# Mutating an antibody Fv against a helical bacterial target

Target, from uncultured bacterium extrachromosomal DNA RGI00347: MELSDVKDKQALSEQLERYSIIADQLADNIQDLGKLEIARDQIKDIETAKSMIYRASRTLSMVAEDLKED

Starting Fv: VH: QVQLVQSGAEVKKPGSSVKVSCKASGGTFRVSEFSWVRQAPGQGLEWMGWIFVAHGRTNYAQKFQGRVIITADESSNTAYMELNSLKSEDTAVYYCAKPPVPREKGDYDPFFKRFAIWGQGTMVTVSS VL: DIVLTQTPLSLPVSLGDQASISCRSSQSLLDEFGEELLHWYLQKPGQSPKLLIYKASNRFSGVPDRFSGSGSGTDFTLKISRVEAEDLGVYFCSQGLSLYSPTFGAGTKLELK

Predicted starting complex, target first:
């Protein structure tokens, strides 16, 4: 993605939504890793990181939706 | 004001499937997380799973993994929950629930109020 | 999963009494932003649950100020200053810290003596 391709609010909205989807998938993948036996001692910290990424994903989706209203 | 209207009561035989609908009116359907929660007669609340509509991403409670399918249809503003391989223990009222309409200023994490808005419930009875 | 233990399971009252309901979590519900992710619901007979309190102490829209929530970490309390007939029903606590596995307490039935 080139920054010069982000010319208006619609293009910004679309790019933020793409990043939101990537973050959602990352959080889901982290959830799966946290279920491994070898991760048991780190599960609390893994869950915290997952939670932060998930909240970022939701925030990006809502910003993207707000940009469509303009 | 967001309202959730669910499909009518169902009587099912063991081994069959049920698909309950939850139609949302008002608010923004696409950036909504819809949860399904059930309550057996005289029992407490049991979360089954959710879908984030914009991403089509689901997460299911481990107890229901492999038996539950949660979907959403943006064209009709309707979420669905399908429960397969029904047993008598699945007799319950099934609720859909969602967060309130997102605020315009800086509160982009509706998970704090995940079950703010509830449908009226759909009784599913599983009997021979 | 995070286990929520409510006490008492049944709370008989007279109208006008103060009521207090406890919810204990198997682990701290404090998130990375300093919020307590414990929520309270009321289910009146024959009705869907209704959100009363979110983030331990915040009243949801339309909830009377006789309802108050308090607590932190693992120990939380819902108080009703003067019980009215419309307050009768089952109270559930719920935790939202586990985004992928929210859980509920077993419920506390508020009922007339």
């Amino acid at each position: 993605m080139e920054l010069s391709d982000v010319k208006d609010k619609q293009a910004l909205s679309e790019q933020l939504e793409r990043y939101s989807i990537i973050a959602d998938q990352l959080a889901d993948n982290i959830q799966d890793l946290g279920k491994l036996e070898i991760a048991r001692d780190q599960i609390k910290d893994i869950e915290t990181a997952k939670s932060m990424i998930y909240r970022a994903s939701r925030t990006l989706s809502m910003v993207a939706e707000d940009l469509k209203e303009d | 004001q967001v309202q959730l209207v669910q499909s009518g009561a169902e009587v099912k035989k063991p081994g069959s499937s049920v698909k309950v609908s939850c139609k949302a009116s008002g608010g923004t359907f696409r950036v909504s997380e819809f949860s399904w929660v059930r309550q057996a007669p005289g029992q407490g609340l049991e979360w089954m799973g959710w879908i984030f509509v914009a991403h089509g991403r689901t997460n299911y409670a481990q107890k229901f993994q492999g038996r539950v399918i949660i979907t959403a249809d943006e064209s009709s503003n309707t979420a669905y929950m399908e429960l397969n391989s029904l047993k008598s223990e699945d007799t319950a009222v099934y609720y859909c629930a969602k967060p309130p309409v997102p605020r315009e200023k800086g509160d982009y994490d509706p998970f704090f109020k995940r079950f703010a808005i509830w449908g009226q419930g759909t009784m599913v009875t599983v009997s021979s | 999963d995070i286990v929520l233990t409510q006490t008492p399971l049944s709370l008989p009252v007279s109208l006008g009494d103060q009521a207090s309901i406890s919810c204990r979590s198997s682990q701290s519900l404090l998130d990375e932003f300093g919020e307590e992710l414990l929520h309270w619901y009321l289910q009146k007979p024959g009705q869907s649950p209704k959100l009363l309190i979110y983030k331990a102490s915040n009243r949801f829209s339309g909830v009377p100020d006789r309802f108050s929530g308090s607590g932190s970490g693992t120990d939380f309390t819902l108080k009703i200053s003067r019980v009215e007939a419309e307050d009768l029903g089952v109270y559930f606590c719920s935790q939202g810290l586990s985004l992928y596995s929210p859980t509920f307490g077993a419920g506390t039935k508020l009922e007339l003596k």

The site was a helical surface, with acidic Asp24 and Asp28 on one stretch and Tyr54, Arg55, Arg58, Met62, Glu65 and Asp66 along another. Binder residues carry a VH or VL prefix, and unprefixed residues are the target's. Numbering is sequential along each chain.

All structures and binding outcomes here were predicted, and none was measured. Each variant was compared with the parent sequence, meaning the best design up to that point.

## The surface around Tyr54, Arg58 and Met62

The first variant combined VH E33Q and VH F111Y. VH Glu33 in CDR-H1 had formed a salt bridge with Arg58, and VH Phe111 in CDR-H3 had rested against Tyr54. This binder was predicted to be a weaker hit than the parent sequence. It gave no reliable pose, so neither mutation could be blamed from contacts.

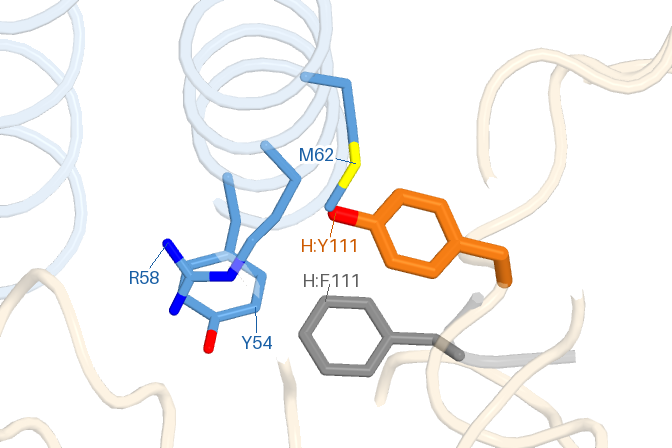
VH F111Y near Tyr54, Arg58 and Met62, with the old side chain in gray, the new one in orange and target residues in blue. These views use one predicted model apiece and draw its polar contacts as dashes; the text follows the consensus of the predictions, so the two can differ.

VH E33Q was also tried alone, changing only the partner of Arg58. Here the mutation lowered predicted binding. VH Gln33 only grazed Arg58, and the pose shifted. Glutamine has roughly glutamate's shape without its charge, so the charge was probably what mattered.

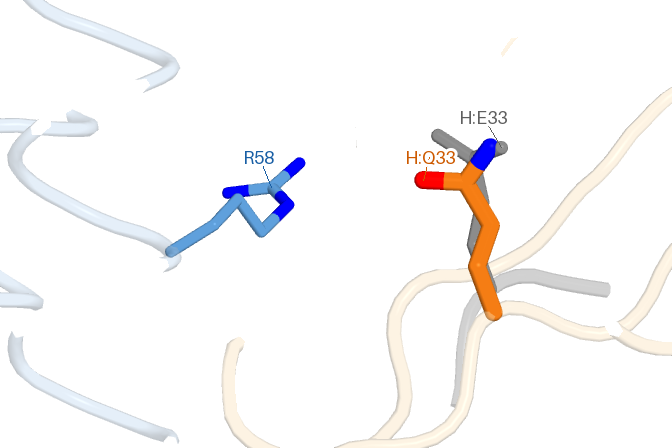
VH E33Q beside Arg58.

VH P110F replaced a CDR-H3 proline that lay against Met62. The variant was dropped, as it was expected to bind worse. VH Phe110 still touched Met62, but VH Trp50 and VH Phe111 lost Tyr54, and VL Leu99 lost Ser51. The larger ring may have disturbed the neighboring packing.

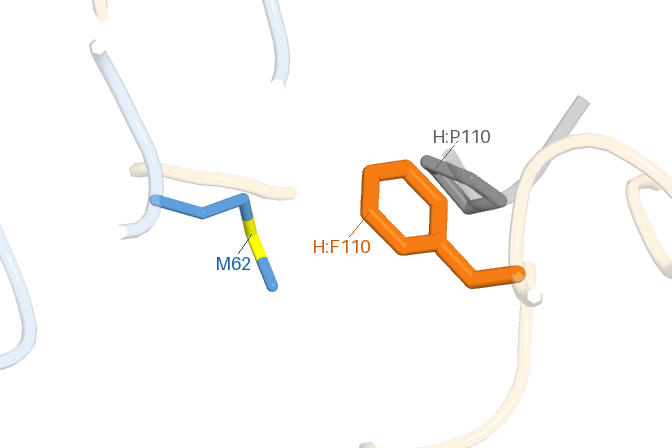
VH P110F beside Met62.

VH P110F was then paired with VL L99V, which shortened a CDR-L3 leucine contacting Ser51 and Tyr54. This binder was a stronger predicted hit and became the parent sequence. VH Phe110 now reached both Arg58 and Met62, while VL Val99 kept Tyr54. Since VH P110F alone had hurt, the valine made the difference in this background, perhaps by letting the ring settle. VL L99V was never tested alone.

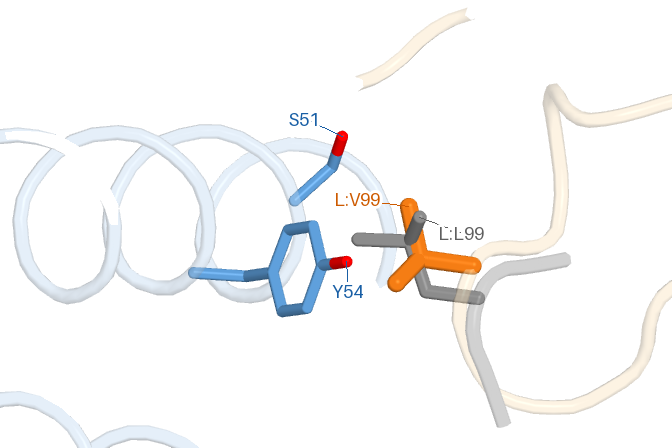
VL L99V near Ser51 and Tyr54.

## Charged and polar positions around the site

VH R103L and VL E32R came together. VH Arg103 in CDR-H3 had no stable target contact, and VL Glu32 in CDR-L1 leaned on Thr48 and Met52. Here the pair sharply lowered predicted binding. VL Arg32 gained a salt bridge to Asp45 and VH Leu103 stayed unengaged, but VL Phe33 lost Arg55 and VL Tyr100 lost Tyr54. Added positive charge near Arg55 may have been unfavorable, though the two mutations could not be separated.

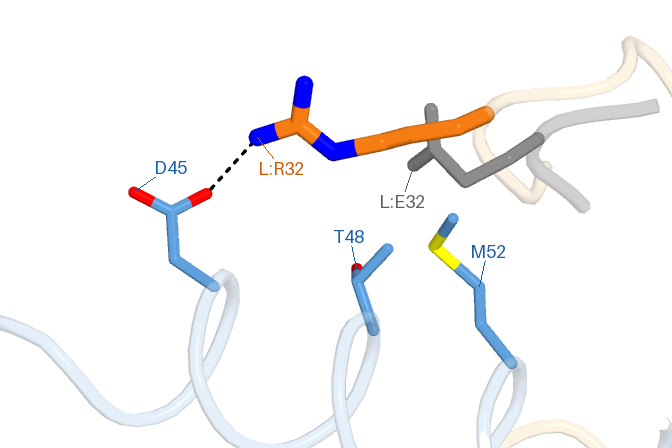
VL E32R with Asp45, Thr48 and Met52.

Another variant joined VH R57S with VL L37E. VH Arg57 in CDR-H2 had salt-bridged Asp24 and Asp28 and hydrogen-bonded to Gln25, whereas VL Leu37 made no lasting contact. The variant was dropped, with far worse modelled binding. VH Ser57 managed only a hydrogen bond to Asp24, and VL Glu37 found no steady partner. Losing a long cation over an acidic patch was the likeliest cause, although VL Asp31 also lost its salt bridge to Arg55.

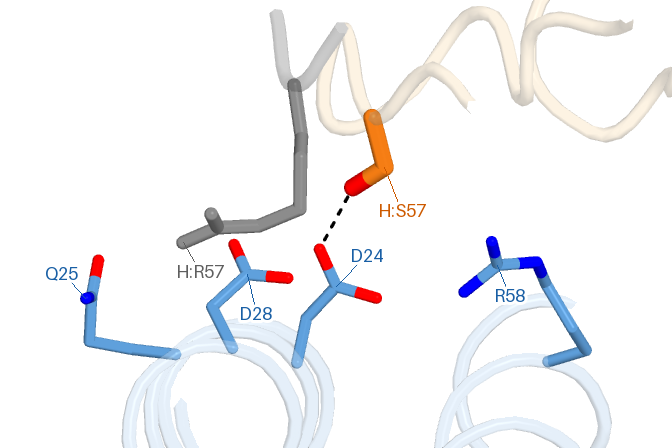
VH R57S with Asp24, Gln25, Asp28 and Arg58.

VH N59D and VH F110M changed a CDR-H2 asparagine that brushed Gln31 and the phenylalanine covering Arg58 and Met62. This binder was a weaker predicted hit than the parent sequence. VH Asp59 had no stable contact, and VH Met110 kept only Met62. A flat ring may suit the arginine better than a flexible chain, but the added acid could also have contributed.

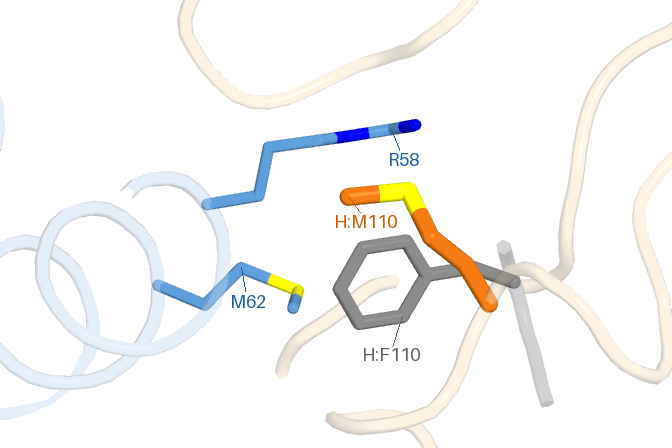
VH F110M beside Arg58 and Met62.

VH E33K reversed the charge of the glutamate, which in this parent bonded to both Tyr54 and Arg58. Here the mutation greatly lowered computed binding, and no dependable pose emerged. Lysine would be expected to repel Arg58. Together with the glutamine result, this suggested a need for negative charge here.

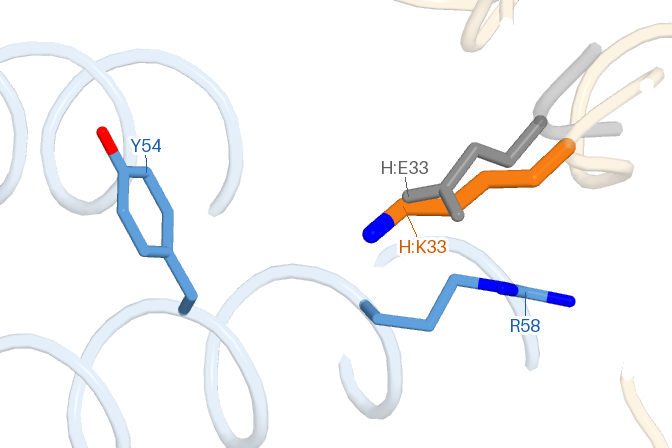
VH E33K near Tyr54 and Arg58.

VL E32Q neutralized the glutamate lying against Thr48 and Met52. The variant brought no predicted gain or loss, and the parent sequence stayed. VL Gln32 kept both contacts. This glutamate had no salt bridge to lose, which probably explained why its charge was dispensable.

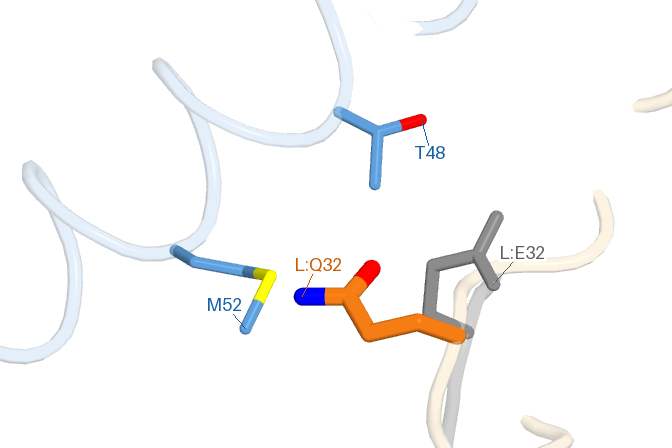
VL E32Q beside Thr48 and Met52.

## The aromatic residues at Arg55

VL F33Y added a hydroxyl to the CDR-L1 ring resting on Arg55. This binder was predicted to be a comparable hit and was not carried forward. VL Tyr33 packed on the same arginine, and the hydroxyl apparently added nothing useful.

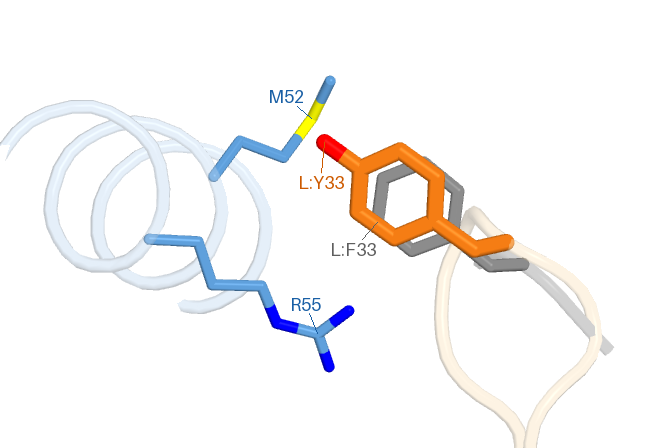
VL F33Y near Met52 and Arg55.

VH F111Y returned on its own, at a position that now contacted Arg55 and Arg58. Here the mutation kept predicted binding steady and was not adopted. VH Tyr111 lay against Tyr54 and Arg55, while VL Phe33 lost Arg55. This tolerance pointed to VH E33Q as the main problem in the first variant, although the parents differed.

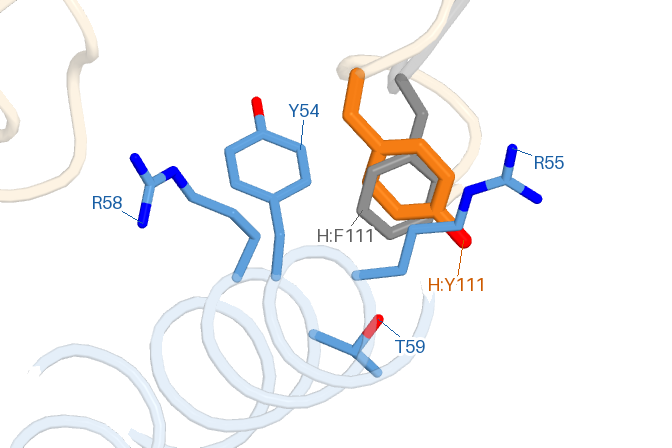
VH F111Y among Tyr54, Arg55, Arg58 and Thr59.

VH F111I put a branched aliphatic side chain in place of that same ring on Arg55 and Arg58. The variant showed neither gain nor loss in modelled binding, so phenylalanine stayed. VH Ile111 retained only Arg55. Hydrophobic bulk seemed sufficient here, with or without a ring.

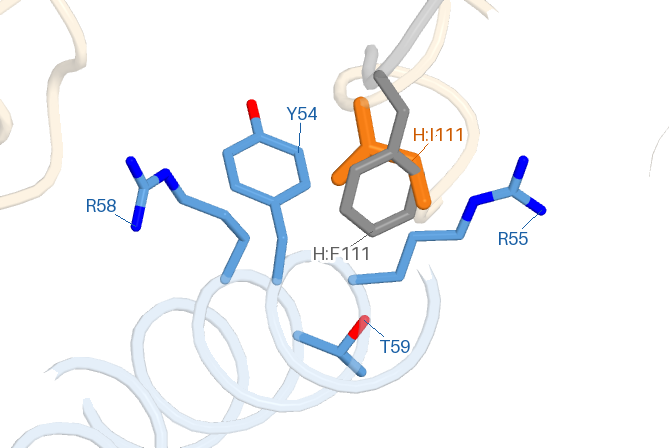
VH F111I among Tyr54, Arg55, Arg58 and Thr59.

## The helix from Met62 to Glu69 and its neighbors

VH D107Y changed a CDR-H3 aspartate that had no consistent target contact. This binder was a stronger predicted hit and became the parent sequence. VH Tyr107 packed against Met62, Val63 and Asp66 and hydrogen-bonded to Asp66, while VH Glu104 gained a backbone hydrogen bond to Asp66. Tyrosine probably suited this patch because it could cover nonpolar surface and donate a hydrogen bond, while also removing an acid near an acid.

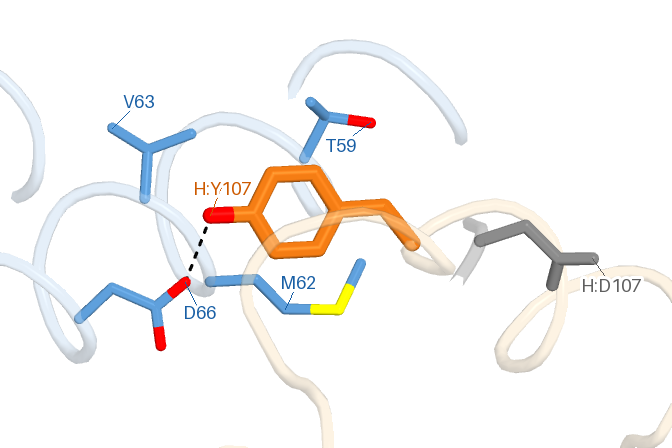
VH D107Y with Thr59, Met62, Val63 and Asp66, the old binder overlaid on the new pose.

VH P102K replaced a CDR-H3 proline that only skimmed Met62 and Asp66. Here the mutation lowered predicted binding. VH Lys102 packed on Met62 and salt-bridged Asp66, but VH Glu104 and VH Tyr107 lost their hydrogen bonds to Asp66, and VH Tyr107 left Met62. The lysine seemed to compete for partners already in use, and the proline may also have helped shape the loop.

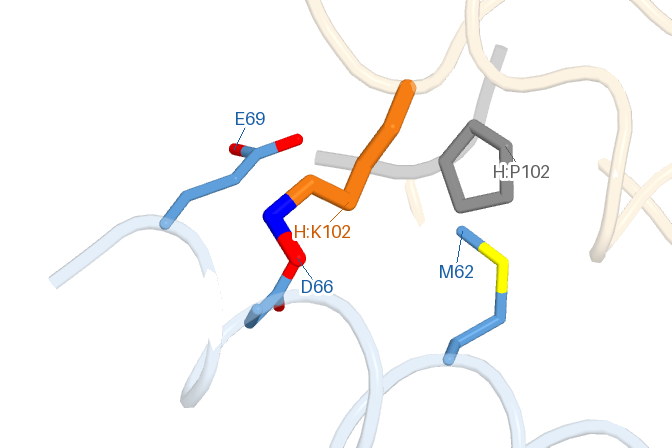
VH P102K near Met62, Asp66 and Glu69.

VH E104H altered the glutamate whose only contact was that backbone hydrogen bond to Asp66. The variant was a keeper, predicted to bind better, and became the parent sequence. VH His104 preserved the bond, packed on Asp66 and hydrogen-bonded to Glu69. VH Arg30 also gained a salt bridge to Glu65, and VH Arg103 bonded to the Glu65 backbone. Swapping an acid for a hydrogen-bond donor likely eased repulsion at this acidic end of the helix.

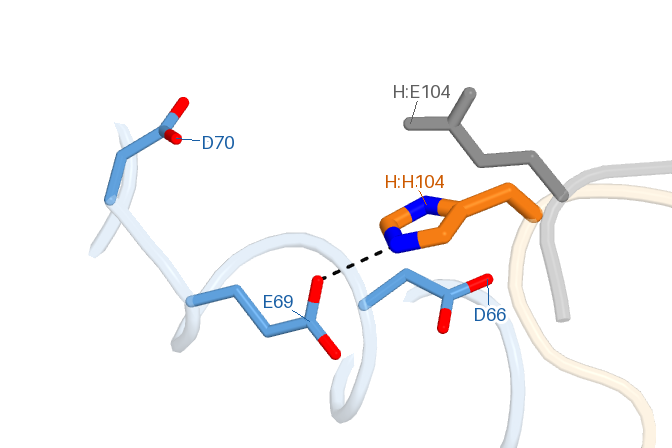
VH E104H near Asp66, Glu69 and Asp70.

VH Y107D and VL V99P were introduced together. VH Tyr107 had covered Met62 and Val63 and bonded to Asp66, and VL Val99 had touched Tyr54. This binder was a far weaker predicted hit than the parent sequence. VL Pro99 still met Tyr54, but VH Asp107 hardly reached Met62, and VH Arg103 lost its salt bridges to Asp66 and Glu69. Undoing the earlier tyrosine gain probably explained much of this, though a cost from the proline could not be excluded.

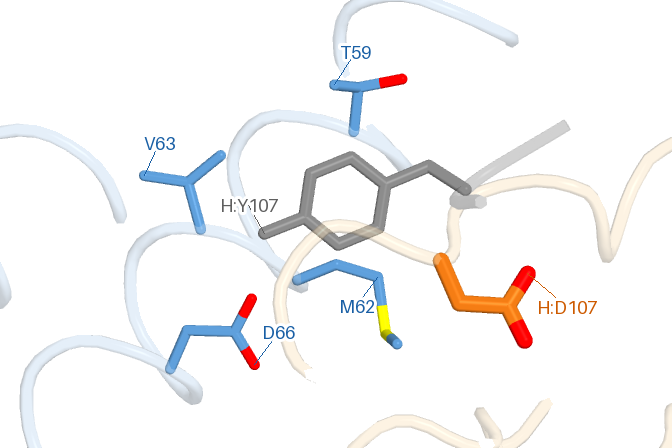
VH Y107D with Thr59, Met62, Val63 and Asp66.

VH R114M and VL L37W changed two marginal contacts, a CDR-H3 arginine just touching Tyr54 and a CDR-L1 leucine just touching Arg55. Here the pair lowered computed binding substantially. VH Met114 had no steady contact and VL Trp37 remained marginal, so their own contacts did not explain the result. VH Arg103 and VH His104 lost hydrogen bonds to Glu65 and Asp66, respectively, hinting at an indirect disturbance of CDR-H3.

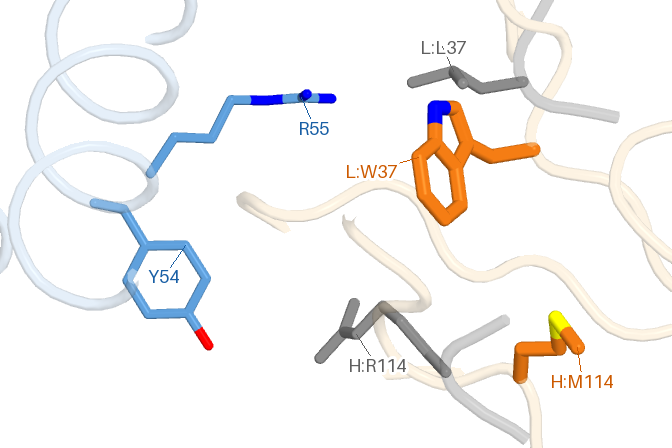
VL L37W and VH R114M near Tyr54 and Arg55.

VH R30L replaced a CDR-H1 arginine that salt-bridged Glu17 and Glu65 while sitting close to the like-charged Lys68. The variant was dropped for worse predicted binding. VH Leu30 made only glancing contact with Glu65 and Lys68. The salt bridges had apparently outweighed any repulsion from the lysine.

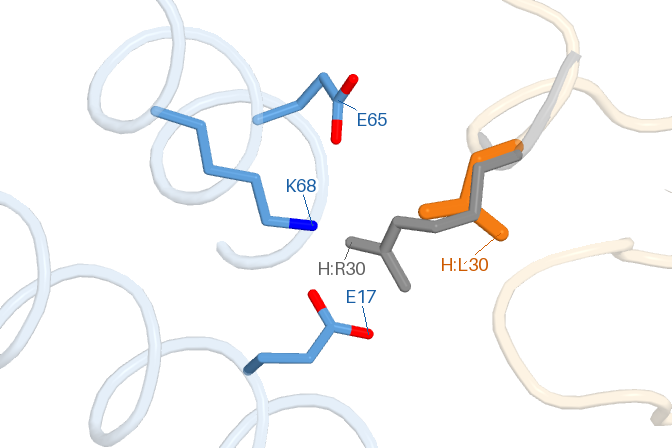
VH R30L with Glu17, Glu65 and Lys68.

## What the predictions favor at this site

The best design carried VH E104H, VH D107Y, VH P110F and VL L99V. It was predicted to bind far better than the starting Fv, with a confidently modelled interface.

Final Fv: VH: QVQLVQSGAEVKKPGSSVKVSCKASGGTFRVSEFSWVRQAPGQGLEWMGWIFVAHGRTNYAQKFQGRVIITADESSNTAYMELNSLKSEDTAVYYCAKPPVPRHKGYYDFFFKRFAIWGQGTMVTVSS VL: DIVLTQTPLSLPVSLGDQASISCRSSQSLLDEFGEELLHWYLQKPGQSPKLLIYKASNRFSGVPDRFSGSGSGTDFTLKISRVEAEDLGVYFCSQGLSVYSPTFGAGTKLELK

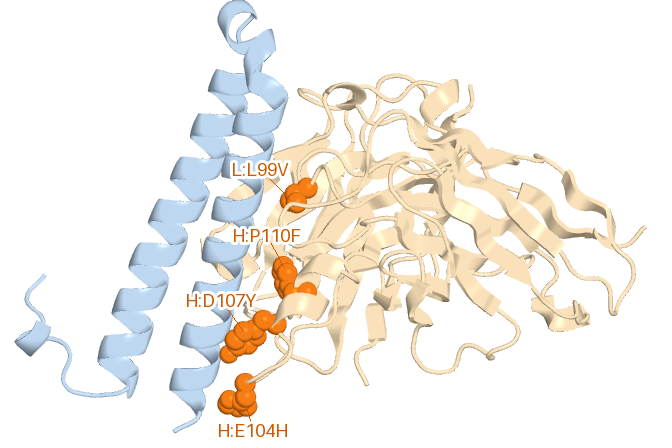
The whole final complex, with the target in pale blue, the binder in pale orange and side chains that differ from the start as orange spheres.

The predictions favored matching charge patch by patch: an acid at VH 33 for Arg58, arginine at VH 30 for Glu17 and Glu65, and probably arginine at VH 57 for Asp24 and Asp28. VH His55 bonded to Glu17, Ser20, Asp24 and Ser61, and VL Asp31 paired with Arg55, but neither was varied.

In CDR-H3, they favored tyrosine at VH 107 over Met62 and Val63 and histidine at VH 104 beside Asp66 and Glu69, with VH Arg103 bridging to those same acids. Phenylalanine at VH 110 helped only when accompanied by valine at VL 99. There was more freedom at VH 111 (Phe, Tyr or Ile), VL 33 (Phe or Tyr) and VL 32 (Glu or Gln).

The models argued against acids at VH 104 and VH 107, a neutral amide or a cation at VH 33, and new salt bridges that displace existing contacts, as lysine at VH 102 appeared to do. They also gave reason for caution in changing VH 114 and VL 37 together, however little those positions touched the target.